# Mutating a two-helix minibinder against an EXPERA domain protein

The starting design is a 66-residue minibinder with two helices, and its model settles into no reliable position on the target, an EXPERA domain-containing protein from Myxococcia (possibly just one domain of it). All structures and effects on binding here come from prediction, not from laboratory measurement.

Target sequence: MSLRKKDIFFVACFSFFAFSSFFSDSWHALGLLEGDGFWPTANRWYGEVAKDYFFLADHQYVRVNTGISGMIYGPFYLVLVYAFVKGKNWIRTPALIYVGAMLHGCTEFLIYEYWIGPPPGNPVVFWLFNGPYWVIPFMLGVRMWKPEPFGTASA

Starting binder: QNYFAYRLPLARRLQQLLDEFLRAVSTTSSSEDRRQLRRQFRRRAQQEHEEGEREYMEALERRRRR

In silico complex, binder last:
């Protein structure tokens, strides 16, 4: 089964999510926000530009979430990309579980962002960087909802 | 009264703290000085959260006793 044109979007999105999980989020989860390398600097840049109090304050809740991203979601994103490229229907159930987990966790995180401290001072940048983590999983849920989302020929 | 009534003053104090930090770090060229500003900001933010939670719990306790 060749990669479908409509699925190129998902492959690109989840490849990017994997990249972010393994590099940006993993560095933050390890408490390296104060490091001098590229990723700590990029992470601090995001926090300062978005005026993301919750991120800049380095709350434990944020570190737990970035740790889960690097250890669990990152590897899952690689599996998801593989399944989309090869048309593997077995991904459906794990993908729907991920959608439920991500929509719940991201919604909780976004509400907490506005509740714990000042809301993001630059909401355009904040939502540009964080909004896809809600929207794209929702779209995945729609894509995976039917049985055999890649058709009956997948092995 | 309720938890949100106590959260608004905390949110305002944290906004002031964040604005002061962002202003200070934007005018500081030294990497070590910027790092110290970030540590100080985080320490102060933690202190504000702990004090705000303490104030709320004390107010809740007073209401229970009345």
């Amino acid at each position: 089964m060749s990669l479908r044109k409509k699925d190129i979007f998902f492959v690109a999105c989840f490849s990017f999510f994997a990249f972010s999980s393994f590099f940006s989020d993993s560095w933050h989860a390890l408490g390296l926000l104060e490091g001098d390398g590229f990723w700590p600097t990029a992470n601090r840049w995001y926090g300062e530009v978005a005026k993301d109090y919750f991120f800049l304050a380095d709350h434990q809740y944020v570190r737990v979430n970035t740790g889960i991203s690097g250890m669990i979601y990152g590897p899952f994103y690689l599996v998801l990309v593989y399944a989309f490229v090869k048309g593997k229907n077995w991904i459906r159930t794990p993908a729907l579980i991920y959608v439920g987990a991500m929509l719940h966790g991201c919604t909780e995180f976004l509400i907490y962002e506005y509740w714990i401290g000042p809301p993001p001072g630059n909401p355009v940048v904040f939502w540009l960087f964080n909004g896809p983590y809600w929207v794209i999983p929702f779209m995945l849920g729609v894509r995976m909802w039917k049985p055999e989302p890649f058709g009956t020929a997948s092995a | 009264q309720n938890y949100f009534a106590y959260r608004l003053p905390l949110a305002r104090r944290l906004q002031q703290l964040l604005d002061e930090f962002l202003r200070a770090v934007s005018t500081t060229s030294s990497s070590e000085d910027r790092r110290q500003l970030r540590r100080q900001f985080r320490r102060r933010a933690q202190q504000e959260h702990e004090e705000g939670e303490r104030e709320y719990m004390e107010a809740l306790e007073r209401r229970r006793r009345r």

Each mutant is made from the running best binder and compared with it.

## Gln15Trp/His49Leu

This pair is predicted to weaken affinity. Both helices gain hydrophobic surface, but the binder still has no definite placement, so there are no contacts to explain the decline.

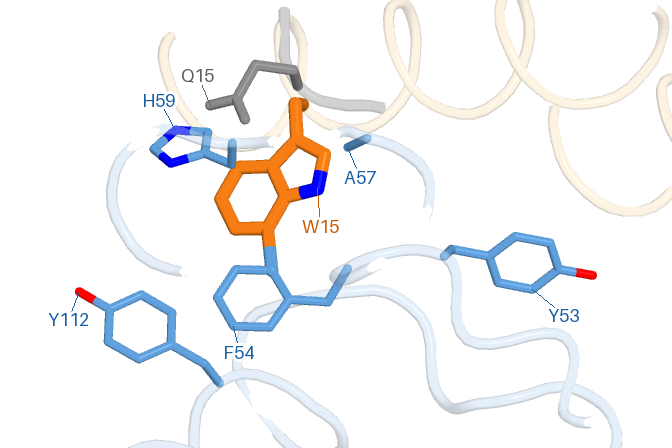
Gln15Trp near target Tyr53 and Tyr112, with the old binder laid onto the new pose, the old side chain gray, the new one orange and target residues blue. Dashes in these pictures mark polar contacts in a single prediction; the text goes by what most predictions agree on, which may be fewer bonds.

## Phe4Ala/Arg38Tyr

The prediction here is a probable improvement, and both mutations are kept. The binder now takes a defined position, with Tyr38 on its second helix lying against target Arg44 and Leu56 and hydrogen-bonding to target Glu48. An aromatic ring plausibly suits the neighborhood of Arg44 better than another positive charge, though Ala4, which makes no lasting contact, may also contribute.

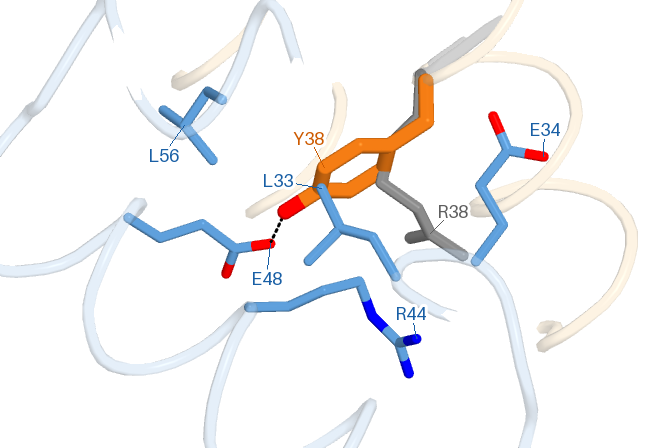
Arg38Tyr among target Arg44, Glu48 and Leu56.

## Phe21Tyr/His49Glu/Arg66Gln

There is reason to expect stronger binding from this trio, which is carried forward. On the first helix, Phe21 leaned on target Leu56, whereas Tyr21 hydrogen-bonds to target Glu48, taking over from binder Tyr38, which now bonds to the Leu56 backbone. On the second, Glu49 keeps histidine's hydrogen bond to target Tyr53, leaves target Ile116 and adds a bond to target His59. Position 66 stays clear, so the reorganized polar network is the likely source of the gain.

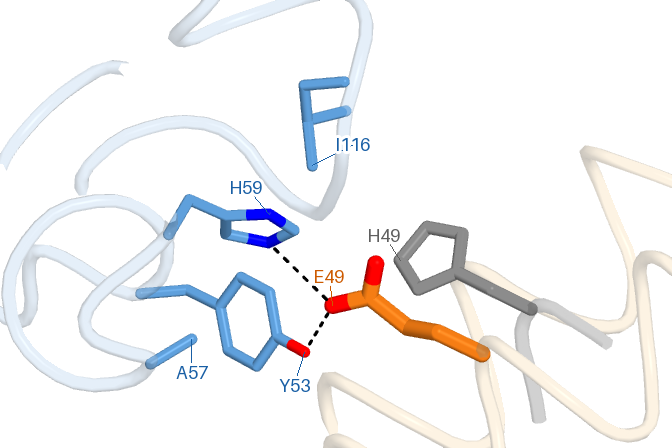
His49Glu beside target Tyr53, His59 and Ile116.

## Glu61Ala

The Glu61Ala mutant is predicted to bind about as tightly as the running best and is not kept. Neither side chain engages the target from this spot late in the second helix.

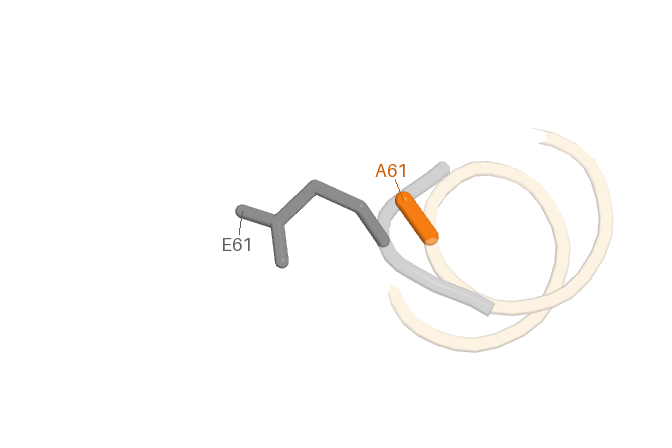
Glu61Ala, with no target residue near enough to draw.

## Tyr3Phe/Pro9Glu

These mutations improve predicted affinity, and both stay. Either ring at position 3 rests on target Trp115, and position 9 makes no steady contact, although removing proline may stabilize the first helix. Binder Arg7, Arg35 and Arg42 gain hydrogen bonds to the target backbone at Trp115, Glu34 and Ala57 respectively, while Arg35 loses its salt bridge to target Asp36.

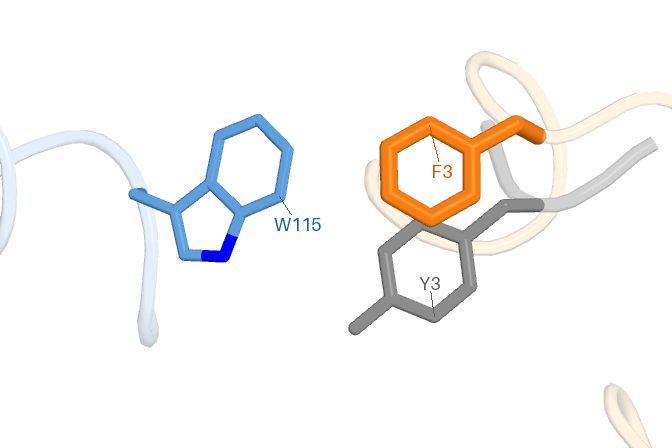
Tyr3Phe against target Trp115.

## Tyr38Leu/Arg42Leu

A large impairment is the expected result. Leu38 retains much of tyrosine's packing but loses all contact with target Leu56. Leu42 touches target Glu34 and Ala57, yet cannot reproduce arginine's salt bridge to Glu34 or its hydrogen bonds to the target backbone at Ala57 and Asp58. Packing alone seems insufficient on this polar patch.

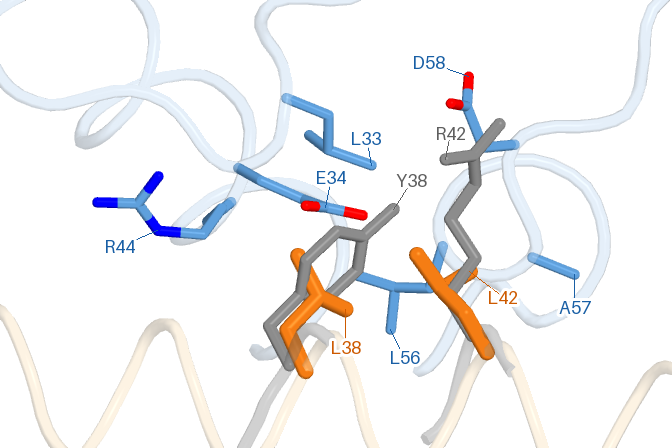
Tyr38Leu/Arg42Leu with target Glu34, Leu56, Ala57 and Asp58.

## Leu18Phe/Arg34Gln

We can expect this pair to make binding weaker. On the first helix, Phe18 adds target Asp52 and Leu56 to leucine's contacts with target Lys51 and Tyr53. On the second, Gln34 gives up the salt bridge to target Glu48, and binder Arg35 and Arg42 lose backbone bonds. The missing charge or crowding by the ring could be responsible.

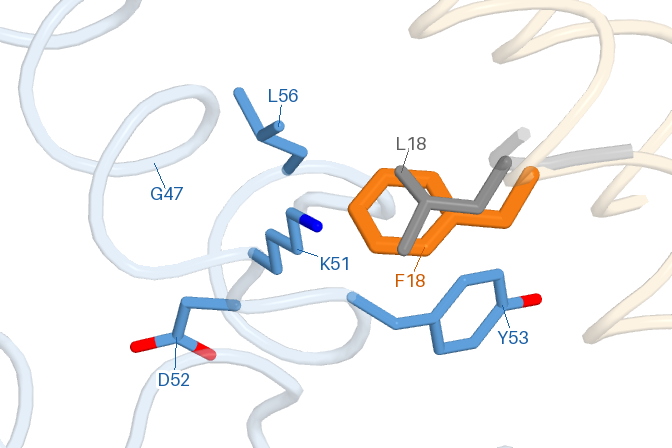
Leu18Phe near target Lys51, Asp52, Tyr53 and Leu56.

## Gln1Pro

The Gln1Pro mutant is modelled as binding more tightly than the running best, and replaces it. Neither terminal residue holds on to the target. Binder Arg35 regains its salt bridge to target Asp36, but the contacts do not show how so distant a mutation helps.

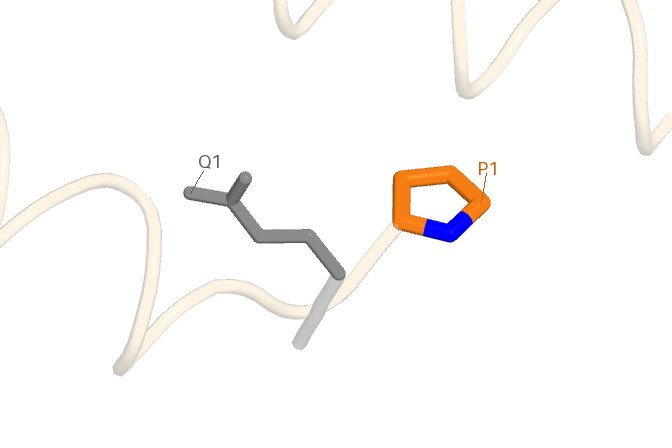
Gln1Pro, with no target residue within drawing range.

## Tyr21Arg/Arg35Gly/Phe41Leu

Together these sharply weaken predicted affinity, and the binder's placement becomes uncertain. Previously Tyr21 bonded to target Glu48, Arg35 paired with target Asp36, and Phe41 covered target Tyr53 and Leu56. Glycine may also loosen the second helix, but the damage cannot be apportioned.

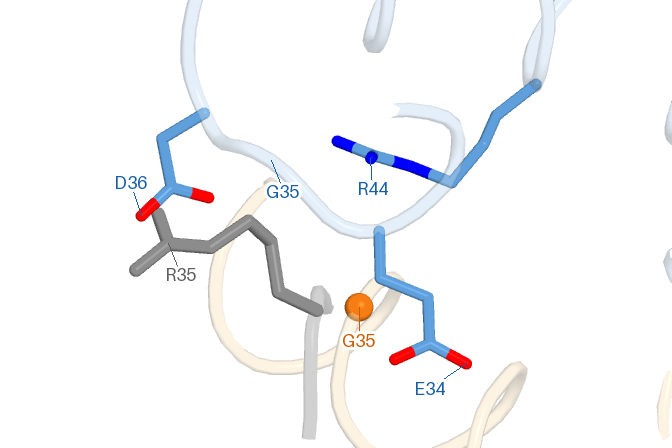
Arg35Gly beside target Glu34, Gly35 and Asp36.

## Leu22Val/Ala45Phe

The model points to a probable impairment, and a severe one. The shorter Val22 keeps target Glu48 but loses target Lys51. Phe45 puts a ring where alanine sat against target Tyr53, and also reaches target Ala57. Binder Phe3 and Arg7 lose contacts with target Trp115, and binder Leu14 leaves Tyr53, suggesting that the added bulk displaces the first helix.

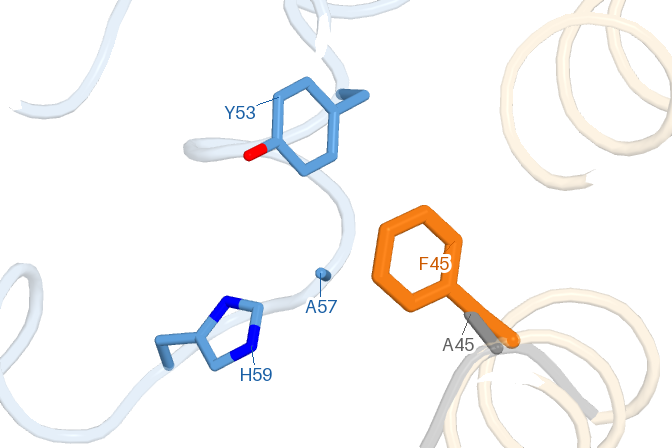
Ala45Phe with target Tyr53, Ala57 and His59.

## Glu49Asp

There is reason to expect much weaker binding from this single mutation. Aspartate has the same charge but is one methylene shorter, and the hydrogen bonds to target Tyr53 and His59 vanish. Binder Arg42 also trades its backbone bonds for a salt bridge to target Asp58. Charge without reach is apparently not enough at position 49.

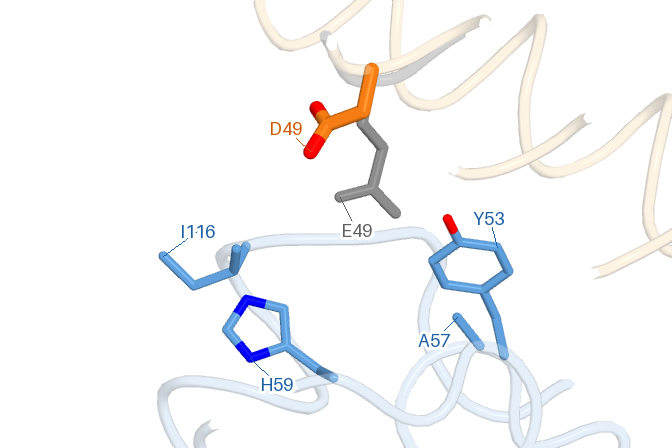
Glu49Asp near target Tyr53 and His59.

## Leu14Ile/Tyr21Phe

This mutant is predicted to bind far less tightly than the running best. Ile14 touches target Tyr53 and Pro118 as leucine did, while Phe21 stays against target Glu48 without the hydrogen bond. Binder Leu18 slips off target Lys51, and binder Arg42 loses its backbone bonds. The missing hydroxyl is a natural suspect, though a beta-branched residue in the first helix may also cost something.

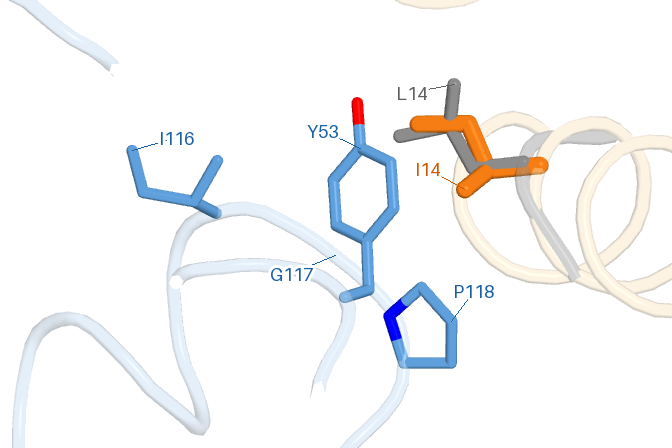
Leu14Ile with target Tyr53 and Pro118.

## Phe3Tyr/Arg35Leu

This combination lowers computed affinity. The restored Tyr3 still meets target Trp115, and Leu35 lies along the target loop from Glu34 to Asp36 without arginine's salt bridge. Binder Arg39 also exchanges its salt bridge to Glu34 for a backbone bond. Leucine may suit this acidic loop poorly, but the reversion at position 3 could matter too.

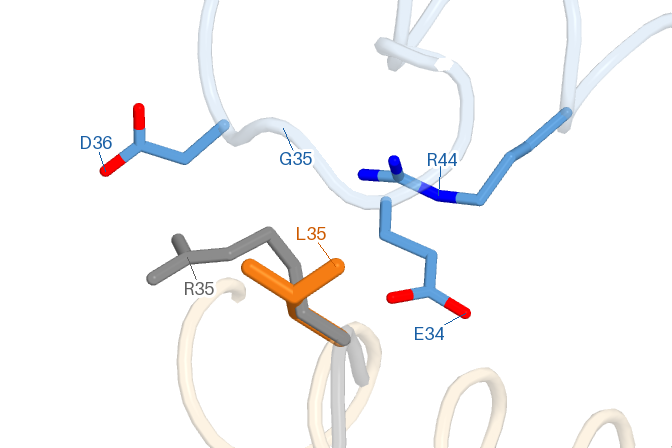
Arg35Leu alongside target Glu34, Gly35 and Asp36.

## Arg7Tyr/Tyr38Ile

For this pair, the forecast is a large impairment. Tyr7 packs against target Trp115 and still bonds to its backbone, but swaps target Ile116 for Gly117. Ile38 loses target Leu33 and the hydrogen bond to target Leu56, and the backbone bonds of binder Arg42 go too. As with leucine, an aliphatic residue may be a poor substitute for Tyr38.

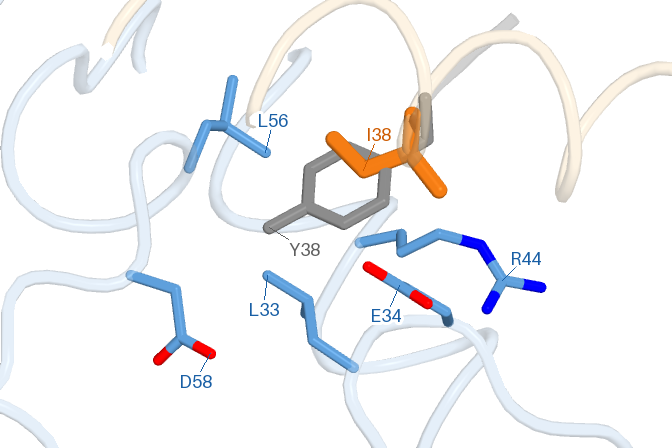
Tyr38Ile among target Leu33, Glu34, Arg44 and Leu56.

## Arg7Lys/Leu18Ile

Binding is expected to be neither stronger nor weaker, so the running best stands. Lys7 keeps the backbone bond to target Trp115 but not to Ile116, and Ile18 adds target Leu56 to leucine's contacts. The salt bridge from binder Arg35 to target Asp36 disappears, which suggests it is dispensable.

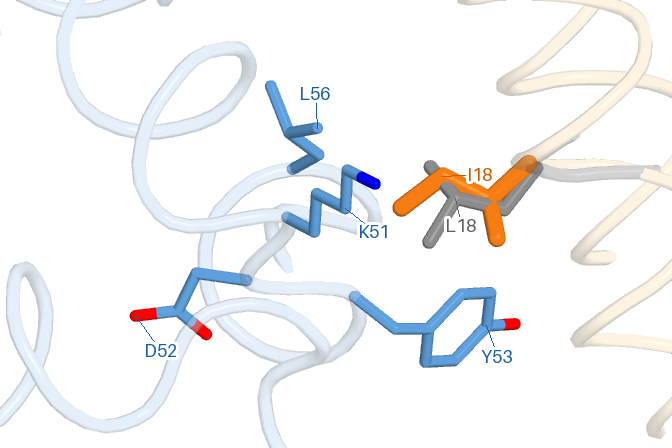
Leu18Ile near target Lys51, Tyr53 and Leu56.

## Phe41Gln/Glu49Asp

This mutant is computed to bind far less tightly than the running best, and no longer docks convincingly. Glu49Asp alone already breaks the bonds to target Tyr53 and His59. Removing the Phe41 ring from target Tyr53 and Leu56 probably undermines the same patch further.

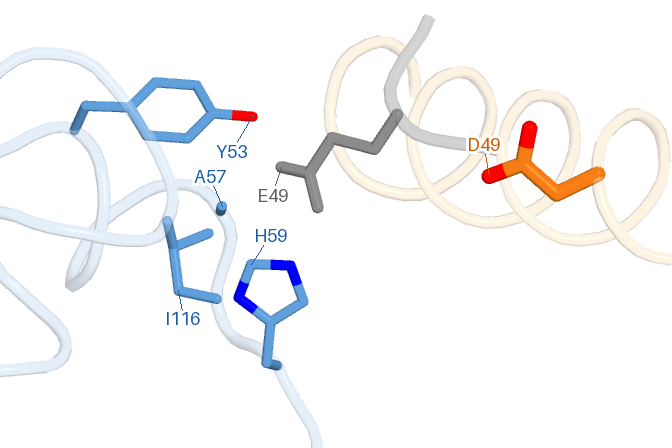
Glu49Asp near target Tyr53 and His59, with the mutant laid onto the earlier design's pose.

## Arg7Trp/Tyr21Phe/Glu49Gly

These three greatly weaken predicted affinity. Trp7 lies on target Trp115 and bonds to its backbone but loses target Ile116. Phe21 leaves target Glu48 and only grazes target Leu56, while Gly49 has nothing to offer target Tyr53 or His59. The result fits the earlier mutants that removed these hydrogen bonds.

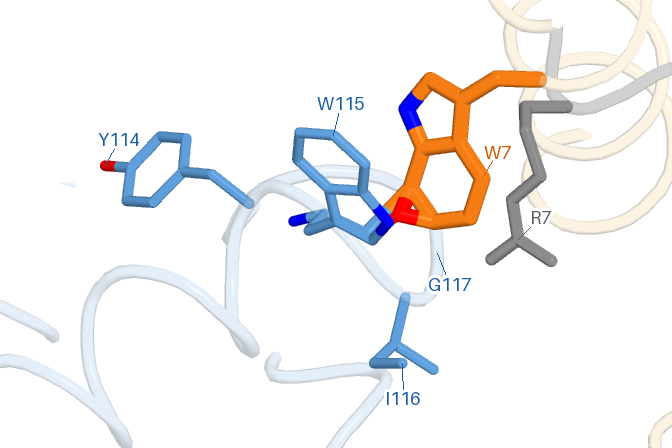
Arg7Trp beside target Trp115 and Ile116.

## The final design and what the target wants

The overall best carries Gln1Pro/Tyr3Phe/Phe4Ala/Pro9Glu/Phe21Tyr/Arg38Tyr/His49Glu/Arg66Gln. It is predicted to bind far better than the start, through a confidently modelled interface.

Final binder: PNFAAYRLELARRLQQLLDEYLRAVSTTSSSEDRRQLYRQFRRRAQQEEEEGEREYMEALERRRRQ

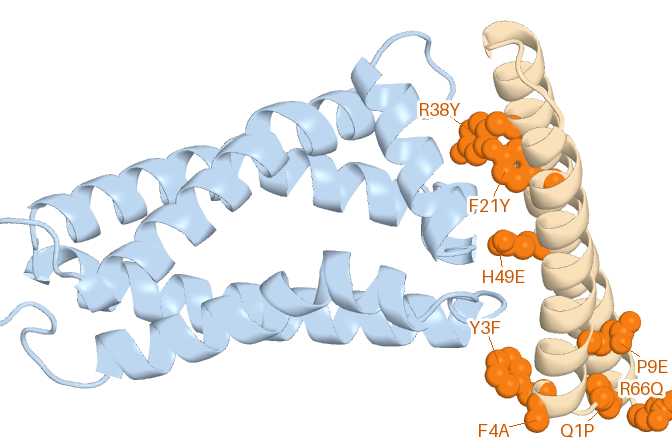
The final complex, with the target pale blue, the binder pale orange and side chains that differ from the start as orange spheres.

The predictions favor a binder that surrounds target Tyr53 with nonpolar side chains: Leu14, leucine or isoleucine at 18, Phe41 and a small Ala45. Beside them belongs Glu49, long enough to hydrogen-bond to target Tyr53 and His59. That is the best-supported interface preference, since the others rest on combined mutations.

Around this core, they favor tyrosines at binder positions 21 and 38, which pack while bonding to target Glu48 and the target Leu56 backbone respectively, and arginines at 34, 35, 39 and 42 facing the acidic surface. Near target Trp115, they favor Phe3 with arginine or lysine at 7. They argue against shortening Glu49, stripping the tyrosines of their hydroxyls, neutralizing the interface arginines, or putting bulky rings at 18 and 45.